# Mutating a helical minibinder against ThiS

The starting design is an 85-residue minibinder that lays its first and third helices against strands and loops of the bacterial thiamine biosynthesis protein ThiS. All structures and binding effects described here are computed, and none has been measured.

Target sequence: MIYLDDREIPWQEGLTVAAMLAGLADGHLYAVVKLDGRLVSRPHFSTTPIPDGARVRLIPMIAGG

Starting binder sequence: SNMTPRERREAIISGALTDYFIYAIHRIQGARNRAELRRIFRGIMRAMRGFFRRYRKSPALRRVLRKMHGLIVEAFEDTWPDLPD

Predicted starting complex, target first:
Amino acid sequence: MIYLDDREIPWQEGLTVAAMLAGLADGHLYAVVKLDGRLVSRPHFSTTPIPDGARVRLIPMIAGG
Amino acid sequence: SNMTPRERREAIISGALTDYFIYAIHRIQGARNRAELRRIFRGIMRAMRGFFRRYRKSPALRRVLRKMHGLIVEAFEDTWPDLPD
């Protein structure tokens, strides 16, 4: 399991930030997330693995939101 | 699209600010020592002051900038202890 904000989602071998966001309806809107306290930006989403038990925070950057 | 011209302009500016934010985080996290990080951070804070002044009349853009500022400061604080002088 990994922790995405206030919810738990399944972990699998090879899970990346990009793969996790692809499973979200609004995942394409995020330019940055926090993974275990470190900021990860969009250019690194596909090459950044999410370890089992990790905590991910979504960071909205949208004006007017 | 059903956005007003103001909302469209603010969305474009928000995208550009987000691009700057990604650059800023990359520079902070890539610093090799505290002297370099200090120079990088000073330059970023100077740019941020300019953005706050330029967009001071947009509540939406001010919210984006406040979020950027907080995260940039956090990245600096997370990076500083791990670096040599």
């Amino acid at each position: 399991m990994i922790y995405l904000d206030d919810r738990e989602i399944p972990w699998q071998e090879g899970l990346t930030v990009a793969a996790m966001l692809a499973g979200l309806a609004d995942g394409h809107l995020y330019a940055v997330v926090k993974l275990d306290g470190r900021l990860v930006s969009r250019p690194h989403f596909s090459t950044t693995p999410i370890p089992d038990g990790a905590r991910v925070r979504l960071i909205p950057m949208i004006a007017g939101g | 699209s059903n956005m007003t011209p103001r909302e469209r302009r603010e969305a474009i500016i928000s995208g550009a600010l987000t691009d700057y934010f990604i650059y800023a985080i990359h520079r902070i996290q890539g610093a090799r020592n505290r002297a370099e990080l200090r120079r990088i951070f000073r330059g970023i804070m100077r740019a941020m002051r300019g953005f706050f002044r330029r967009y001071r009349k947009s509540p939406a853009l001010r919210r984006v900038l406040r979020k950027m500022h907080g995260l940039i400061v956090e990245a600096f604080e997370d990076t500083w202890p791990d670096l040599p002088d």

On binder helix 1, Phe21 rests against target Val32 and Met61, Ile22 against target Ser41 and Pro43, and Ile25 against target Leu39. Polar residues flank this hydrophobic stretch: binder Ser14 hydrogen-bonds to the backbone of target Met61, and binder Gln29 to the backbone of target Leu39.

On binder helix 3, Val64 meets target Ala63, while Lys67 and Met68 lie against target Met61. Binder Leu71 contacts target Leu39 and Ile59, and binder Glu74 forms a salt bridge with target Lys34. Each candidate is compared with the parent sequence, meaning the best design up to that point.

## Q29W

In a word, the prediction for Q29W is worse. In the parent sequence, Gln29 on helix 1 uses its amide to hydrogen-bond to the backbone of target Leu39, in a strand. The tryptophan candidate cannot be placed reliably on the target, so its contacts are unknown. A large, rigid indole probably cannot reproduce the bond made by a slim, flexible glutamine. Gln29 stays.

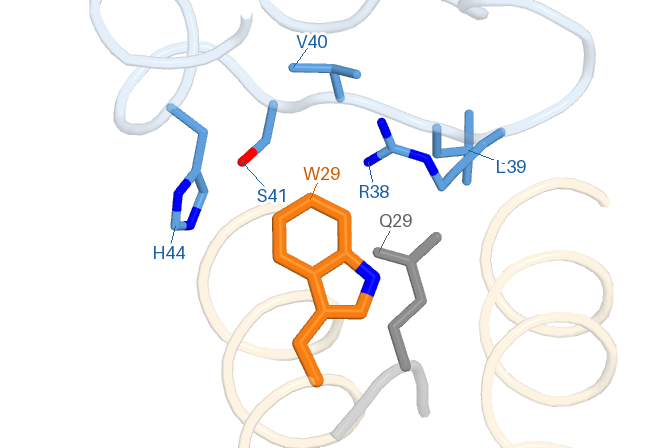
Binder mutation Q29W, with the old side chain in gray, the new one in orange, and target Arg38, Leu39, Val40, Ser41 and His44 in blue. These views use one predicted model apiece and draw its polar contacts as dashes; a bond that most other predictions lack is treated as absent in the text.

## L71R

L71R leaves the design a weaker predicted binder. Leu71, on binder helix 3, sits against the hydrocarbon side chains of target Leu39 and Ile59, whereas the arginine candidate has no dependable bound arrangement. The likely difficulty is that a long, charged side chain gives up water on entering this nonpolar patch and gains little in return. The mutation is dropped.

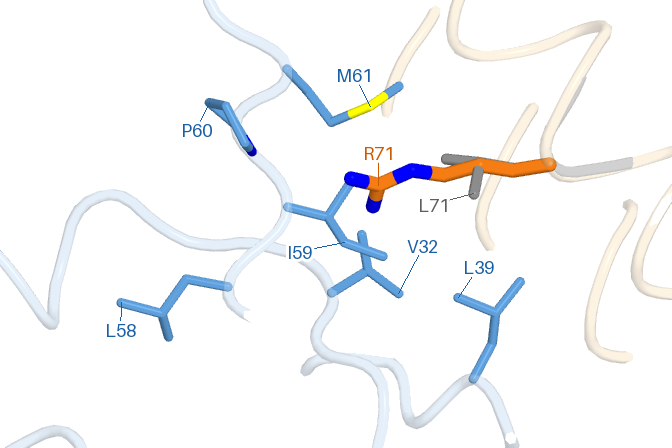
Binder mutation L71R, laid onto the pose of the parent sequence, with target Val32, Leu39, Leu58, Ile59, Pro60 and Met61.

## L71M

If we introduce L71M, we can expect looser binding. Methionine keeps binder position 71 hydrophobic, yet leucine's defined contact with target Leu39 and Ile59 gives way to an uncertain complex. This suggests that nonpolar character alone is insufficient here. Branched leucine may fit the surface better than an unbranched methionine, which also has more flexibility to lose on binding. Leu71 is retained.

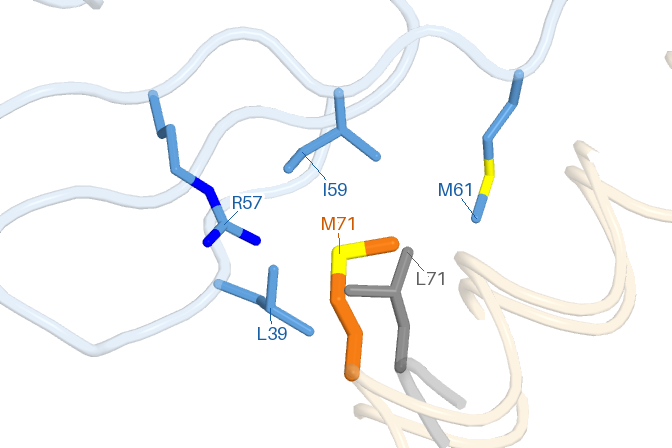
Binder mutation L71M beside target Leu39, Arg57, Ile59 and Met61.

## A60R

Our calculations indicate that A60R is about neutral toward complex formation. Ala60 on binder helix 3 only grazes Ala63 and Gly64 near the target's C-terminus, and arginine finds no lasting partner there. Binder Val64 also loses its contact with target Ala63, at no evident cost. This edge of the interface seems to contribute little, and the parent sequence is unchanged.

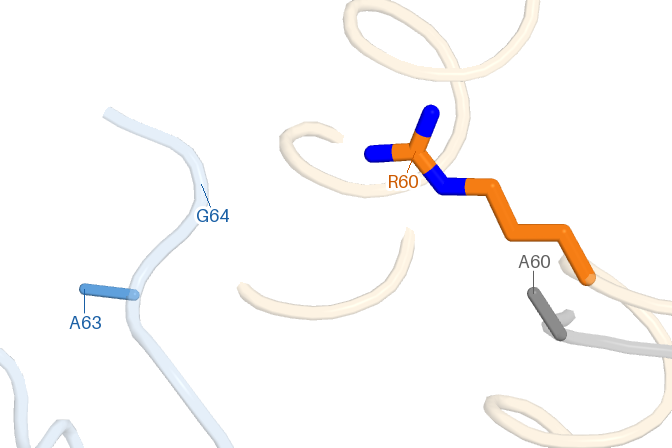
Binder mutation A60R with target Ala63 and Gly64.

## I25K

The predicted outcome of I25K is a loss of binding to the target. Ile25 on binder helix 1 leans on target Leu39, which binder Leu71 also touches from helix 3. With lysine, the model gives no trustworthy placement. Replacing a branched hydrocarbon with a charged amine plausibly disrupts the nonpolar cluster where the two helices meet the target. Ile25 stays.

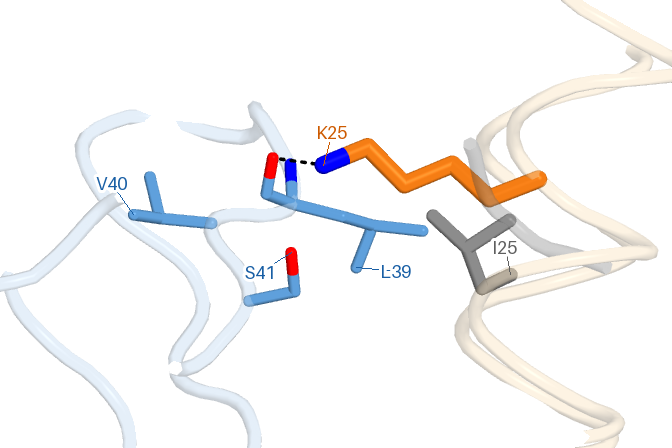
Binder mutation I25K alongside target Leu39, Val40 and Ser41.

## V64I

With V64I in place, the binder roughly matches the parent sequence in predicted binding. Val64 on helix 3 contacts target Ala63, and isoleucine, larger by one carbon, reaches target Ile62 as well. The added contact brings no clear benefit, which agrees with A60R in suggesting that packing near the target's tail matters little. The parent sequence keeps Val64.

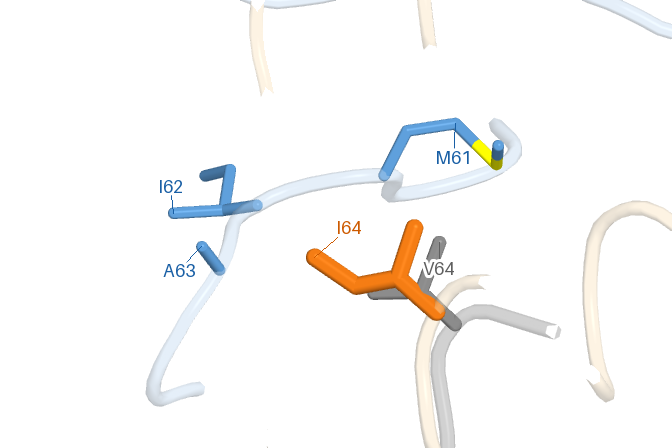
Binder mutation V64I next to target Met61, Ile62 and Ala63.

## L71H

Summed up in a word, the computed effect of L71H is unfavorable. Where binder Leu71 nestles against target Leu39 and Ile59, histidine yields no structure certain enough to interpret. Its flat, polar ring is presumably a poor partner for aliphatic side chains, in both shape and chemistry. The candidate is set aside.

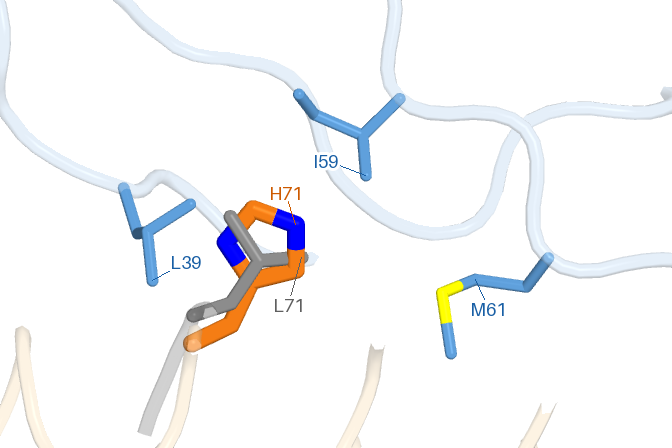
Binder mutation L71H with target Leu39, Ile59 and Met61.

## H26D

H26D leaves the design a stronger predicted binder. His26 on binder helix 1 makes only glancing contact with target His44, which lies in a helical segment. Aspartate turns that contact into a hydrogen bond. Its short side chain ends in a carboxylate, a good acceptor for an imidazole NH, and this pairing probably accounts for the gain. Asp26 becomes part of the parent sequence.

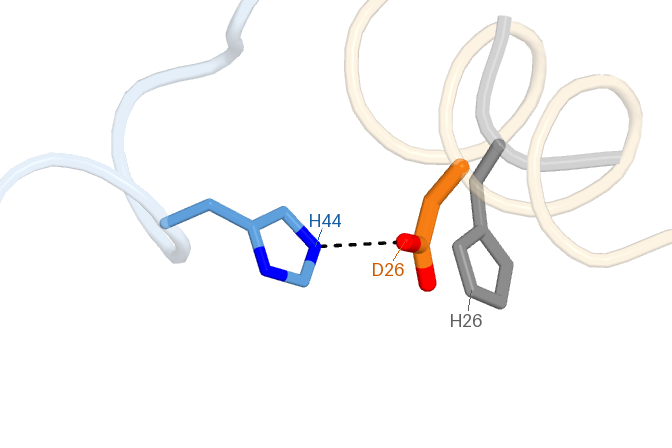
Binder mutation H26D beside target His44.

## F21Y

If we introduce F21Y, the model shows far looser binding. Phe21 on binder helix 1 presses against target Val32 and Met61, and the tyrosine candidate has no well-defined position on the target. Because the two side chains differ only by a hydroxyl, a reasonable inference is that this hydrophobic site lacks either the room or a hydrogen-bond partner for that group. Tyrosine is not carried forward.

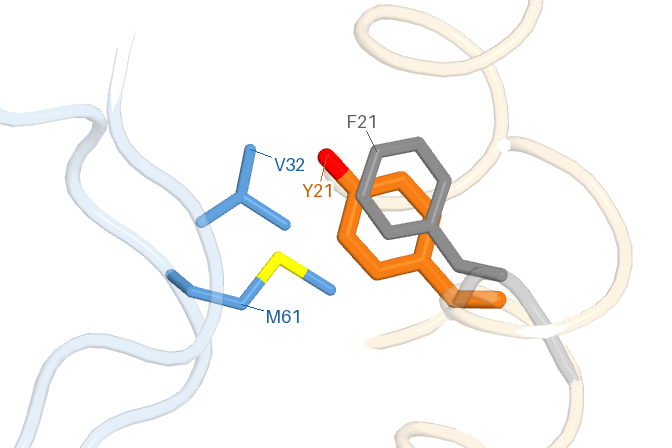
Binder mutation F21Y with target Val32 and Met61.

## I22L

Our calculations indicate that I22L disfavors complex formation. In the current parent sequence, Ile22 on helix 1 touches target Ala31, Ser41 and Pro43, whereas leucine keeps only Ala31. Elsewhere, binder Ile25 loses contact with target Leu39, and binder Lys67 loses a hydrogen bond to the backbone of target Pro60. New packing between binder Glu74 and target Lys34 apparently does not compensate. Moving the side-chain branch one carbon outward may alter how the whole binder is seated, and Ile22 stays.

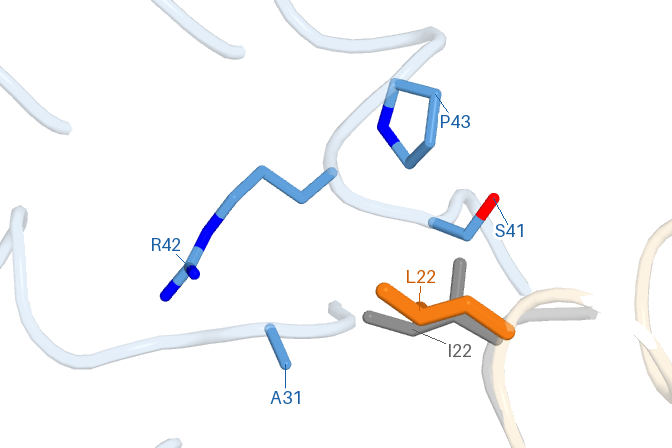
Binder mutation I22L among target Ala31, Ser41, Arg42 and Pro43.

## Q29L

The expected outcome of Q29L is a loss of binding. Leucine is close to glutamine in size, but its side chain cannot make the hydrogen bond from binder position 29 to the backbone of target Leu39. The modelled complex is too uncertain to show what it does instead. Taken with Q29W, the result points to the missing amide as the shared problem, more than to bulk. Gln29 is retained.

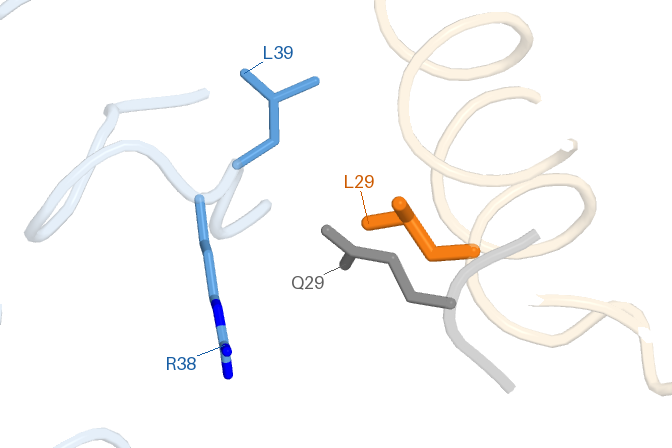
Binder mutation Q29L next to target Arg38 and Leu39.

## L71Q

With L71Q in place, the binder is predicted to underperform the parent sequence by a wide margin. Glutamine brings a polar amide to the helix 3 position that faces target Leu39 and Ile59, and no reliable binding mode emerges. It lacks both the branching near the backbone and the hydrophobicity of leucine, which may explain the size of the drop. The parent sequence is unchanged.

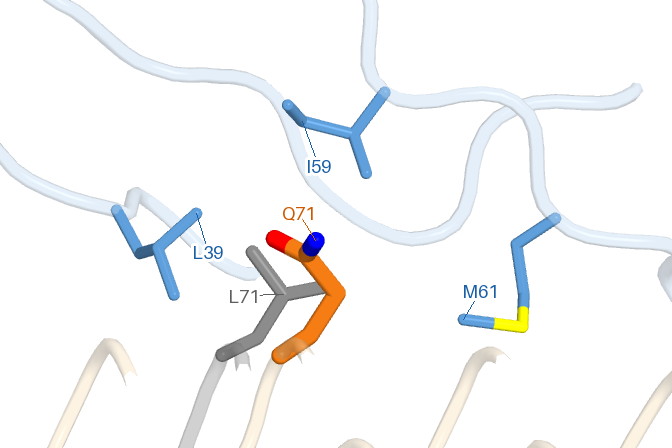
Binder mutation L71Q alongside target Leu39, Ile59 and Met61.

## L71D

In short, the prediction for L71D is far worse. The packing of binder Leu71 against target Leu39 and Ile59 again gives way to an unresolved complex. Aspartate has a branched outline similar to leucine's, but its carboxylate is costly to remove from water and is probably held too close to the helix to escape the nonpolar patch. The residue that helps at binder position 26 thus appears unsuited to these neighbors. Leu71 stays.

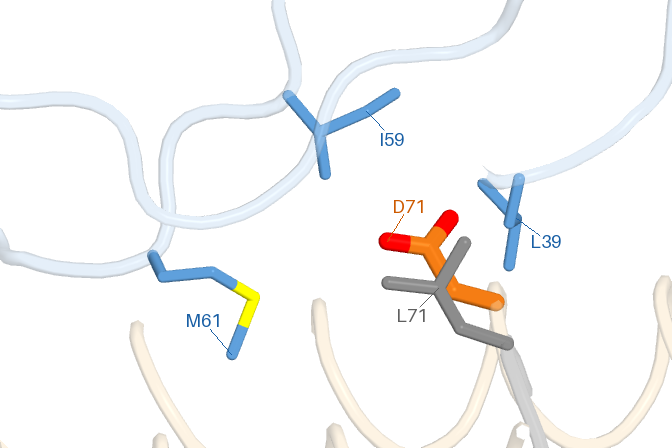
Binder mutation L71D beside target Leu39, Ile59 and Met61.

## F21L

F21L makes the design a stronger binder in the calculations. Leucine on helix 1 keeps phenylalanine's partners, target Val32 and Met61, while the contacts around it change. Binder Ile25 moves from target Leu39 to Val32, and binder Glu74 now lies against target Leu39. The smaller hydrophobic side chain may let the helices settle more snugly while still covering the patch. Leu21 joins Asp26 in the parent sequence.

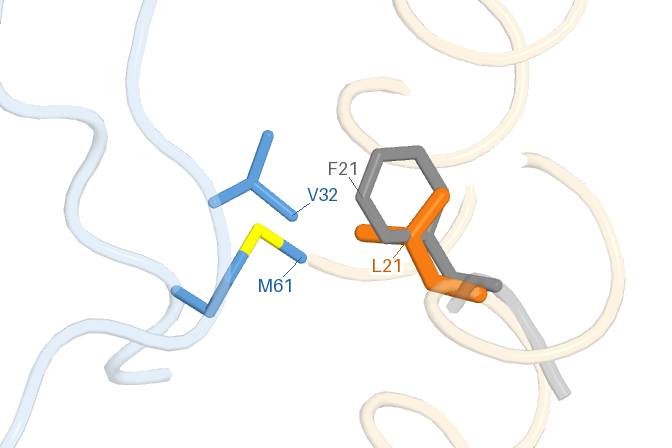
Binder mutation F21L next to target Val32 and Met61.

## L21S

If we introduce L21S, we can expect much looser binding. Serine at binder position 21 loses target Val32 and only brushes Met61. Binder Ile25 also parts from target Val32 and binder Lys67 from target Met61, while binder Leu71 trades target Leu39 for Met61. Serine is probably too small and polar to fill the site. Across the variants here, leucine and phenylalanine fare much better than the hydroxyl-bearing residues, and Leu21 is kept.

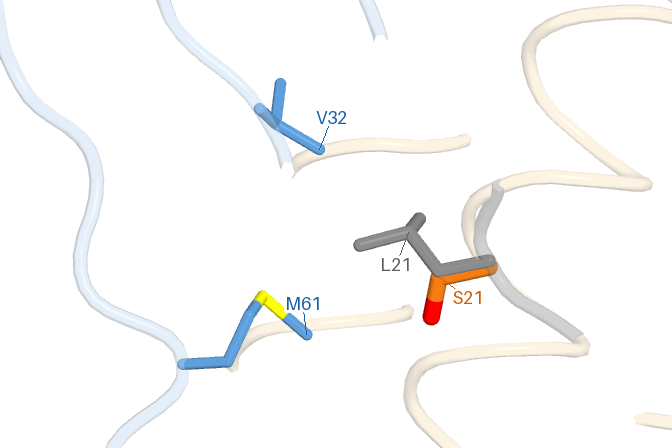
Binder mutation L21S alongside target Val32 and Met61.

## D78Q

Our calculations indicate that D78Q favors complex formation. Asp78 on binder helix 3 scarcely reaches target Gly37. Glutamine hydrogen-bonds to the backbone of target Gly37 and Leu39 and rests against target Arg38. It is longer than aspartate and can donate as well as accept hydrogen bonds, which likely suits this stretch of backbone. The gain comes even though binder Leu71 loses contact with target Leu39. Gln78 enters the parent sequence.

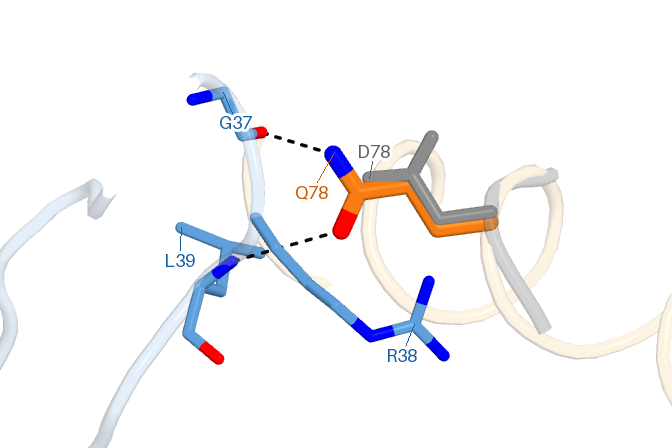
Binder mutation D78Q with target Gly37, Arg38 and Leu39.

## T79Y

The computed outcome of T79Y is a loss of binding. Thr79 on binder helix 3 has no consistent contact with the target, and tyrosine merely skims target Arg38. These contacts do not explain the decline. The parent sequence keeps Thr79.

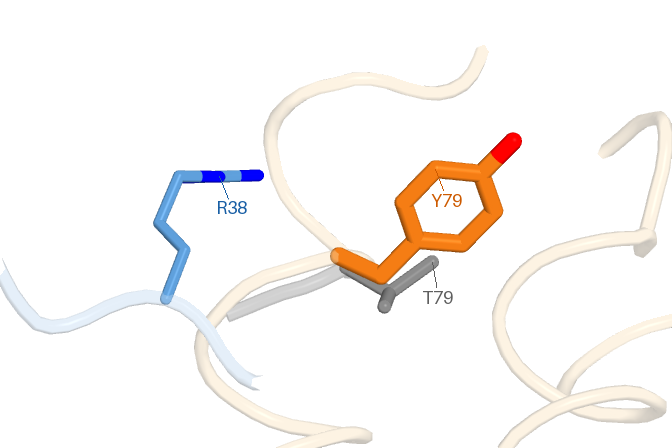
Binder mutation T79Y beside target Arg38.

## F21L/H26D/D78Q

The best design overall carries F21L/H26D/D78Q. It is predicted to bind far better than the starting design, and its interface is modelled with confidence.

Final binder sequence: SNMTPRERREAIISGALTDYLIYAIDRIQGARNRAELRRIFRGIMRAMRGFFRRYRKSPALRRVLRKMHGLIVEAFEQTWPDLPD

On binder helix 1, Leu21 covers target Val32 and Met61, Ile25 also meets Val32, and Ile22 lies against target Ala31, Arg42 and Pro43. Binder Asp26 hydrogen-bonds to target His44, and binder Gln29 to the backbone of target Leu39.

On binder helix 3, Lys67 hydrogen-bonds to the backbone of target Pro60, and Leu71 contacts target Ile59. Binder Glu74 pairs with target Lys34 while resting on Leu39. Binder Gln78 engages the target from Gly37 to Leu39, and binder Asp82 forms a salt bridge with target Arg38.

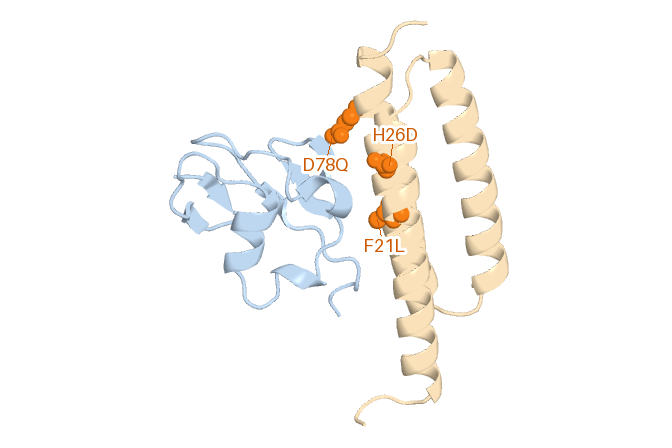
The whole final complex, with the target in pale blue, the binder in pale orange, and the F21L/H26D/D78Q side chains as orange spheres.

## What ThiS wants from a binder

The predictions favor a center of branched aliphatic side chains: binder Leu21, Ile25 and Leu71 over the target surface formed by Val32, Leu39, Ile59 and Met61, with binder Ile22 reaching toward target Pro43. Shape appears to matter along with hydrophobicity, since leucine is preferred to phenylalanine at binder position 21, isoleucine to leucine at 22, and leucine to methionine at 71.

Around that center, they favor polar side chains with specific partners: glutamines at binder positions 29 and 78 for the target backbone around Leu39, and aspartate at 26 for target His44. Binder Lys67, Glu74 and Asp82 also make polar contacts in the model, though no candidate tests them directly.

The predictions show no benefit from the larger residues tried at binder positions 60 and 64, and they disfavor tyrosine at 79 and hydrophobic replacements for Gln29. Above all, they argue against polar or charged groups at binder positions 21, 25 and 71, where the largest computed losses come from tyrosine or serine at 21 and glutamine or aspartate at 71.